A phenylalanine stands near the start of a helix in the target, a DUF2505 domain-containing protein from Mobiluncus. Its aromatic ring borders a largely nonpolar site formed from helices, strands and loops. The binder is an 85-residue helical minibinder. Every structure here is a computer model, and every gain, loss or tie in binding is calculated rather than measured.

Target sequence: MKLQESLDMKFTQTLVYSGSRAQVTEMLKNPEYYKKRWAALDDCAQVDLSLTENRIRVSSTVSVSAENLEQLANKLNSGLNLKVVEVWDLNQSGWVENGTMSGSMAGVPVKFSATMVANSGSIPQSDTEITLEGEVTCAIPFFAAGVERAVIKTIQNAFTKETAKADEFLL

Starting binder: SLEEEFVDLAEKAADEAVGEADLEPIVRLIRLAIVVIVVNSPDDDDDDDKQRLIRRLERLRERLLRRLRRRRDDDDDDRRRRRRR

In silico complex, binder last:
Amino acid sequence: MKLQESLDMKFTQTLVYSGSRAQVTEMLKNPEYYKKRWAALDDCAQVDLSLTENRIRVSSTVSVSAENLEQLANKLNSGLNLKVVEVWDLNQSGWVENGTMSGSMAGVPVKFSATMVANSGSIPQSDTEITLEGEVTCAIPFFAAGVERAVIKTIQNAFTKETAKADEFLL
Amino acid sequence: SLEEEFVDLAEKAADEAVGEADLEPIVRLIRLAIVVIVVNSPDDDDDDDKQRLIRRLERLRERLLRRLRRRRDDDDDDRRRRRRR
Repeated sequence: MKLQESLDMKFTQTLVYSGSRAQVTEMLKNPEYYKKRWAALDDCAQVDLSLTENRIRVSSTVSVSAENLEQLANKLNSGLNLKVVEVWDLNQSGWVENGTMSGSMAGVPVKFSATMVANSGSIPQSDTEITLEGEVTCAIPFFAAGVERAVIKTIQNAFTKETAKADEFLL
Repeated sequence: SLEEEFVDLAEKAADEAVGEADLEPIVRLIRLAIVVIVVNSPDDDDDDDKQRLIRRLERLRERLLRRLRRRRDDDDDDRRRRRRR
């Protein structure tokens, strides 16, 4: 009998923000941005932001409630807690440069991690590009292909929707 | 849709499951499908496609519970037959 190992699936995604690196850095220092990011899932998400001269660290705890799906979610799982930790290193100008993000959810055997690099975009004073190199680990033995790919697409869609929410914070 | 694709995968995995040890991962997939639906759903609550996905997940849950009950009943019947000899 052979044991099956959990599988990692990797992805890359580039997100474009309509703001300079300085503006994106100020957005990432603002705890209200993270609360807005999570508001569709939890309007009371806990955001712990820690700033130093060269680092932004944020820990978000999000209670995923399916109140719009109330009966099914209550029967299947009433305690989905998403935890996301995001850390940014700042360059000598005080702007985001390199970062990491990790996420997991209690009761669901899926984990997400990524490294991030922030660069000026096509219009350097107006755009910032954040390139993510991530991976998803799912510990469920697979009977069908594609579970990790579907999870990655869900995460990528969520990141794309996040950039639209960011516009409010980028002036 | 991406939500439908994920529910399809969960249903296919449930159809291919053989024993009780296979079923626990399927329960975890149903939980993940709930997260996928919530993350990808608009804030608007009148989406008929969302309600169809909820009904599919409920039917899948009932299928899994029936399969677990059938296996327990079969095991109990086997024990009773052996004791009655």

The binder's first helix lies along the target helix bearing that phenylalanine, F143. Its second helix runs across the site, and its third meets the target around L69 and L76. Each variant is built on the baseline, the best design so far, and compared with it.

We begin with L2→M and V39→I. Binder L2 packs against target A150, K153 and T154, while V39, in the second helix, touches target L41 and T154. The predicted outcome is no real change in binding. Both new side chains lose T154 but keep their other partners, so these similar nonpolar residues seem tolerated. The baseline stays.

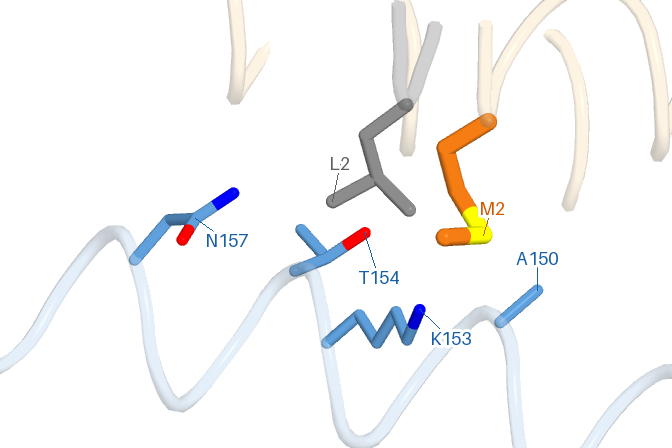
L2→M near target A150, K153, T154 and N157, with the old side chain gray, the new one orange and target residues blue. Throughout, dashed lines are the polar contacts of just the one model drawn; the text goes by what most predictions agree on, which may be fewer bonds.

The next variant combines I34→K and L57→W. Binder I34 only grazes target L69 and L76, and L57, in the third helix, grazes target L72. According to the prediction, the binder is no better or worse at holding the target. Neither new residue finds a lasting partner, although the binder shifts and its V39 gains a backbone hydrogen bond to target K161. These marginal positions probably contribute little, and neither substitution is kept.

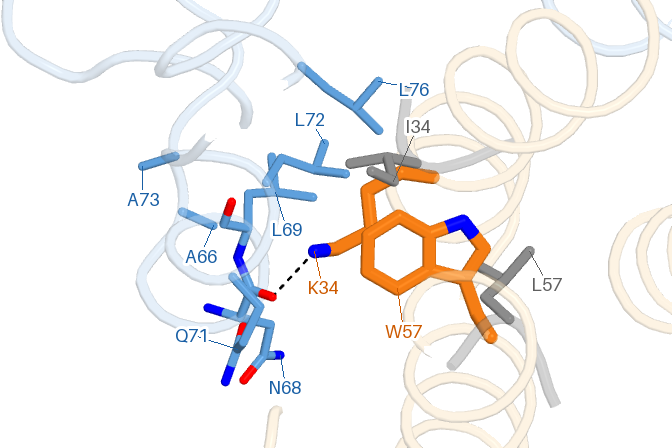
I34→K and L57→W beside target L69, L72 and L76.

Now take R31→Q and L32→E, in the second helix. Binder R31 lies against target L80 and G107 and hydrogen-bonds to the G107 backbone; L32 sits among target V108, V110 and V151. If these substitutions are made, binding is likely to be poorer. The model finds no reliable placement for the binder. Burying a carboxylate among valines should be costly, but shortening the arginine may also matter. The baseline stands.

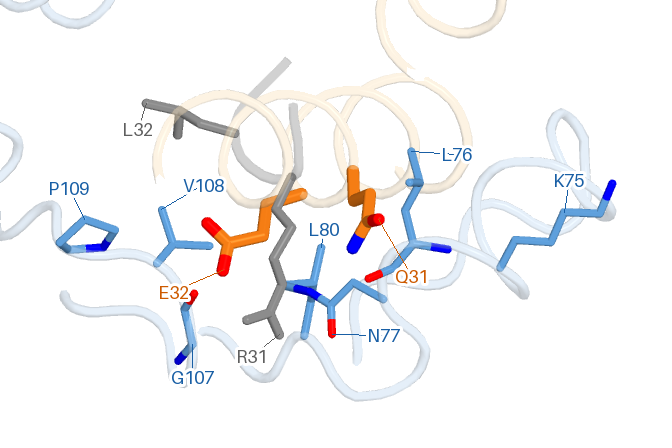
R31→Q and L32→E, overlaid on the baseline pose, near target L80, G107, V108 and P109.

Consider P25→A with P42→A. Binder P25, early in the second helix, rests on target I140 and P141, whereas P42, in a loop, has no regular partner. Introducing the alanines increases the predicted affinity. A25 only brushes the old partners, A42 meets target A40, and binder R31 moves its hydrogen bond to the backbone of target S78. Proline restricts backbone geometry, so removing one or both may let the binder settle more comfortably. This becomes the baseline.

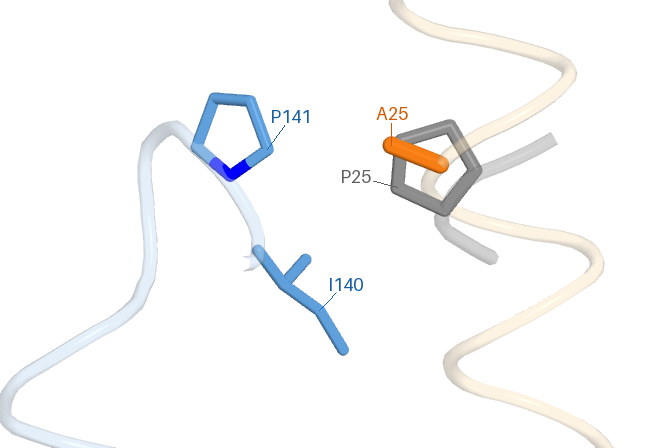
P25→A beside target I140 and P141.

Next come L29→A and N40→M. Binder L29 contacts target I140, and N40 lightly touches target T154 and K161. The computed outcome is a loss of binding, with no dependable bound arrangement. Alanine removes nonpolar bulk, and methionine gives up an amide beside polar residues. Either could be responsible, and both are dropped.

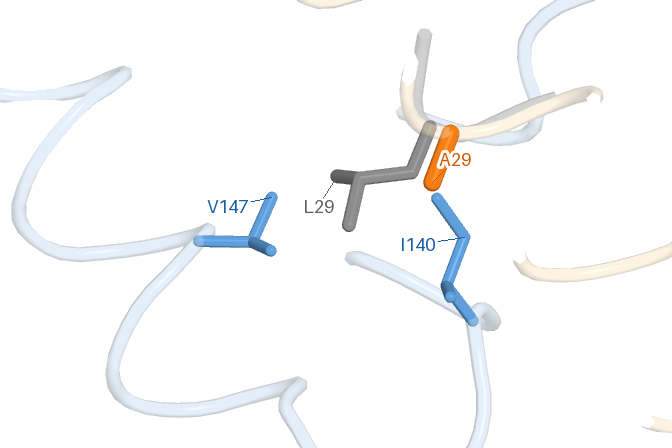
L29→A, overlaid on the baseline pose, near target I140 and V147.

Another variant pairs A13→G with L29→Y. Binder A13, in the first helix, packs against target F143, and L29 against target I140. The prediction makes this binder worse at holding the target. Y29 keeps I140 and adds target F143 and V147, but G13 nearly loses F143, and binder R31 loses its bond to target S78. Glycine removes a methyl group and tends to destabilize helices, which may outweigh any benefit from the ring. The baseline is unchanged.

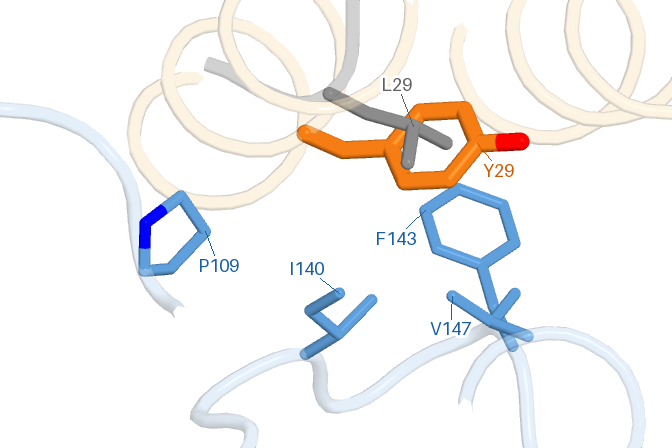
L29→Y among target P109, I140, F143 and V147.

Now consider L2→A and I37→W. Binder L2 lies on target A150, K153 and T154; I37, in the second helix, just reaches target L69. With these substitutions, binding is likely to be poorer. The binder has no convincing modelled position. Alanine may be too short to secure the first helix, or tryptophan too large for its surroundings. Neither is retained.

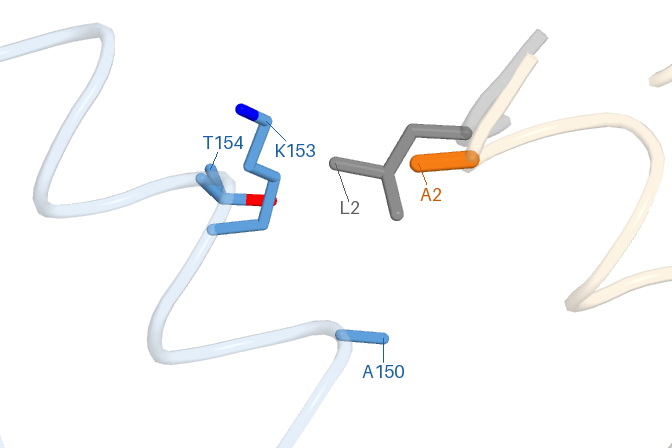
L2→A, overlaid on the baseline pose, beside target A150, K153 and T154.

We turn to R28→Q and L32→V. Binder R28 skims target G107 and P109, while L32 contacts target V108, V110 and V151. Introducing this pair raises the computed affinity. Q28 packs against target P109 and I140, V32 retains only V108, and binder A25 and I26 now reach target F143. The shorter side chains plausibly let the second helix nestle against that ring. Unlike the glutamate tried earlier, valine also keeps position 32 nonpolar. Both substitutions enter the baseline.

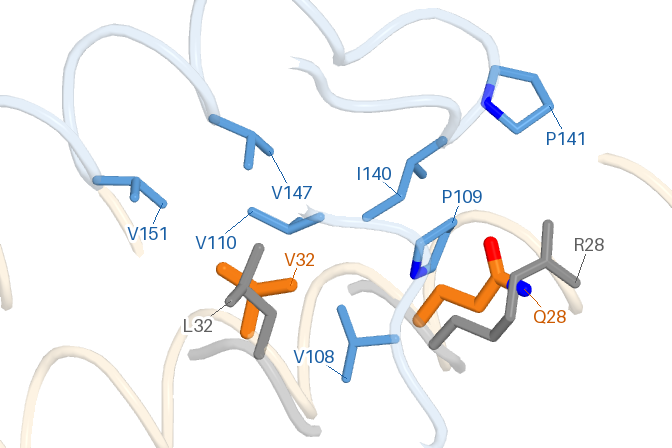
L32→V and R28→Q near target V108, P109, V110, I140 and V151.

The following variant carries L2→M and F6→L, both in the first helix. Binder L2 now touches target A150 and K153, and F6 touches target V147 and A150. The predicted outcome is a gain in binding. M2 keeps the same partners and L6 keeps A150. Elsewhere, binder L9 reaches target F143, and N40 hydrogen-bonds to target T154. Since M2 appeared earlier in a tie, the smaller residue at position 6 is a tempting explanation, but neither substitution has been tested alone. Both are carried forward.

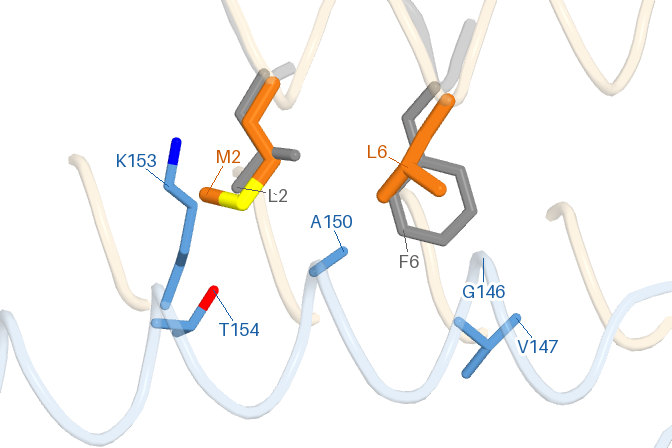
L2→M and F6→L along target G146, V147, A150, K153 and T154.

Take L29→K with R31→L. In this baseline, binder L29 lies on target F143, while R31 packs against target L80 and V108 and hydrogen-bonds to the backbone of target L76. According to the prediction, the binder becomes far worse at holding the target. K29 still touches F143 and L31 contacts L76 and V108, but the binder shifts and its I26 leaves F143. The likely costs are a charge in nonpolar surroundings and a side chain unable to donate arginine's hydrogen bond. We keep the baseline.

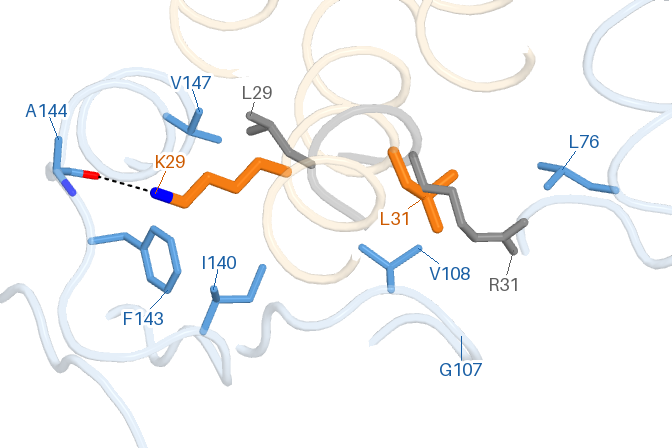
R31→L and L29→K near target L76, V108, I140, F143 and V147.

Now L29→Y is paired with V38→K. Binder L29 contacts target F143, and V38, late in the second helix, contacts target V64 and L69. If these substitutions are made, binding is likely to be better. The binder repositions, with Y29 spanning target F143 and V147 and K38 lying along target V64 and S65. Tyrosine offers a broad packing surface, while lysine can pack with its carbon chain and leave its charge in water. The earlier tyrosine variant had glycine at 13 and a different baseline, so context probably matters. This pair joins the baseline.

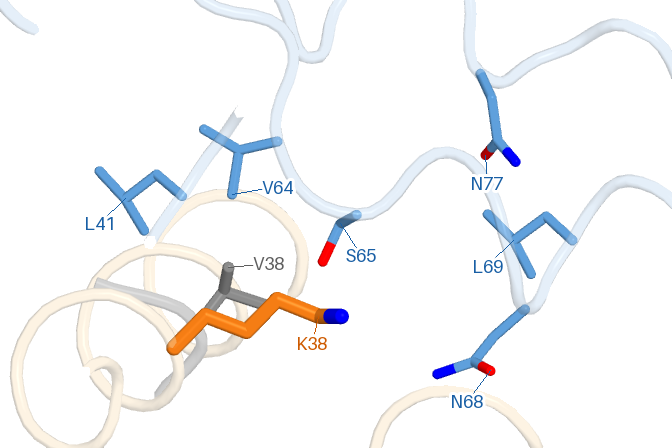
V38→K near target L41, V64, S65 and L69.

Next are L6→F and R31→K. Binder L6 touches target A150, and R31 touches target L80 and V108. Introducing them lowers the predicted affinity. Both new residues keep those partners, but binder V32 loses target V108 and N40 loses a hydrogen bond to target N157. The local contacts do not explain the decline, though it agrees with earlier hints favoring L6 and R31. The baseline remains.

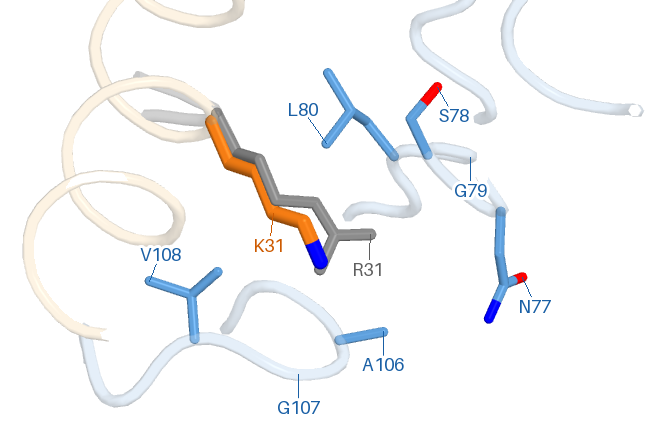
R31→K beside target S78, G79, L80, G107 and V108.

Consider A21→E in the second helix and L65→E in the third. Neither binder residue has a persistent target contact. The computed outcome is essentially unchanged binding. The glutamates find no partners either, which probably explains why their charges are tolerated. They are not adopted.

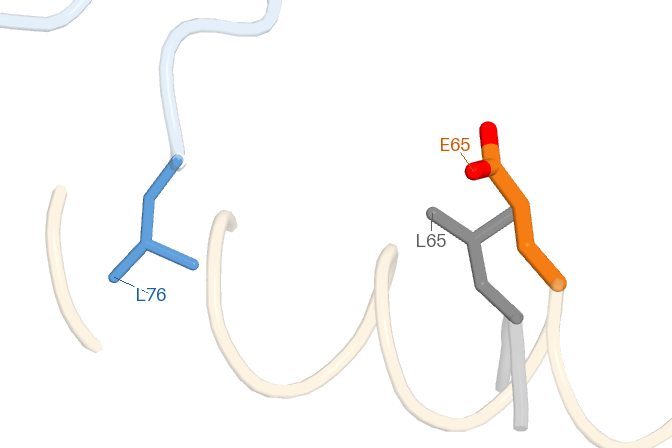
L65→E with target L76.

A21→E is also tried with V36→I. Binder A21 is clear of the target, while V36 brushes target A150, V151 and T154. The prediction leaves the binder about as good at holding the target. E21 stays unengaged and I36 packs against A150 and V151, but binder L6 loses A150. The extra carbon may simply trade one contact for another, and the baseline stays.

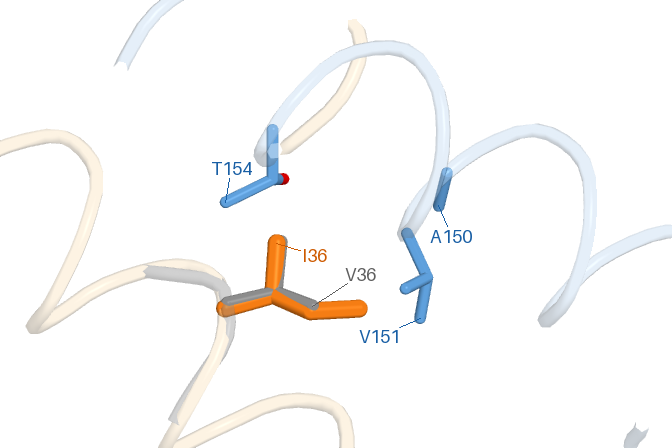
V36→I beside target A150, V151 and T154.

Another variant joins A21→E to R81→G, in a loop near the binder's end. Neither original residue engages the target. With both substitutions, binding is likely to be comparable. The replacements also lack steady contacts, as suits positions outside the interface, and neither is kept.

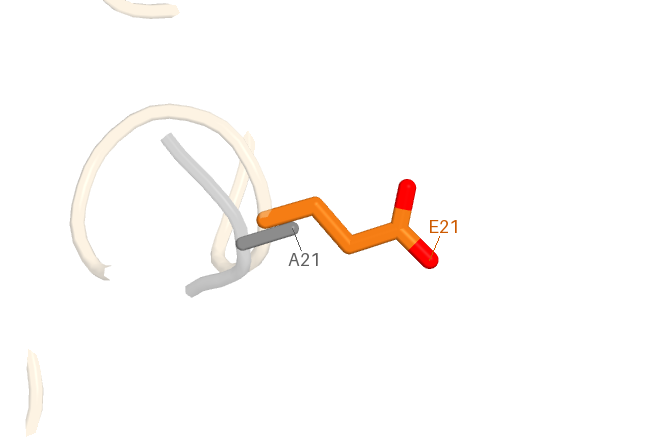
A21→E, with no target residue close enough to be drawn.

The best design overall carries L2→M, F6→L, P25→A, R28→Q, L29→Y, L32→V, V38→K and P42→A. It is predicted to bind far better than the starting binder, and its interface is modelled with confidence.

Final binder: SMEEELVDLAEKAADEAVGEADLEAIVQYIRVAIVVIKVNSADDDDDDDKQRLIRRLERLRERLLRRLRRRRDDDDDDRRRRRRR

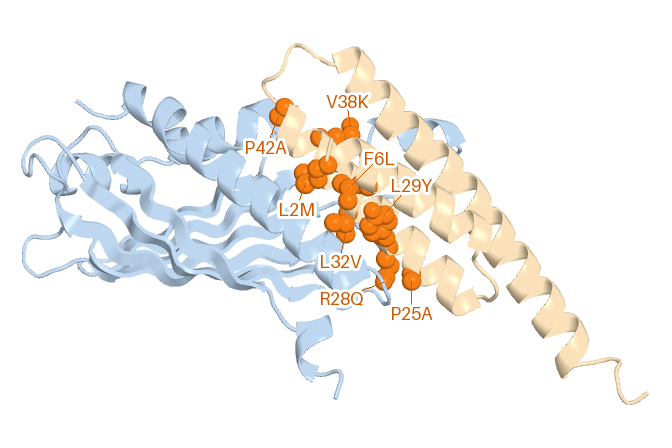
The final complex, with the target pale blue, the binder pale orange and side chains that differ from the start as orange spheres.

What does this target want? The predictions favor nonpolar packing around target F143, supplied by binder L9, A13, I26 and Y29, with medium-sized nonpolar side chains at binder positions 2 and 6 against target A150. Along the second helix, they favor alanine at 25 beside target P141, glutamine at 28 by target I140, arginine at 31 against target L80 and V108, and compact valines at 32 and 35 against target M105. Farther along, binder K38 lies on target V64 and S65, V39 on target L41, and A42 on target A40. Polar residues complete this end: binder N40 hydrogen-bonds to target T154 and N157, and binder D43 forms a salt bridge with target K165.

The predictions argue against charge at binder positions 29 and 32, stripping side chains back at 2, 13 or 29, and replacing R31. Methionine at 40 and tryptophan at 37 are also suspect. All substitutions were tested in pairs, so these preferences for individual positions remain inferences.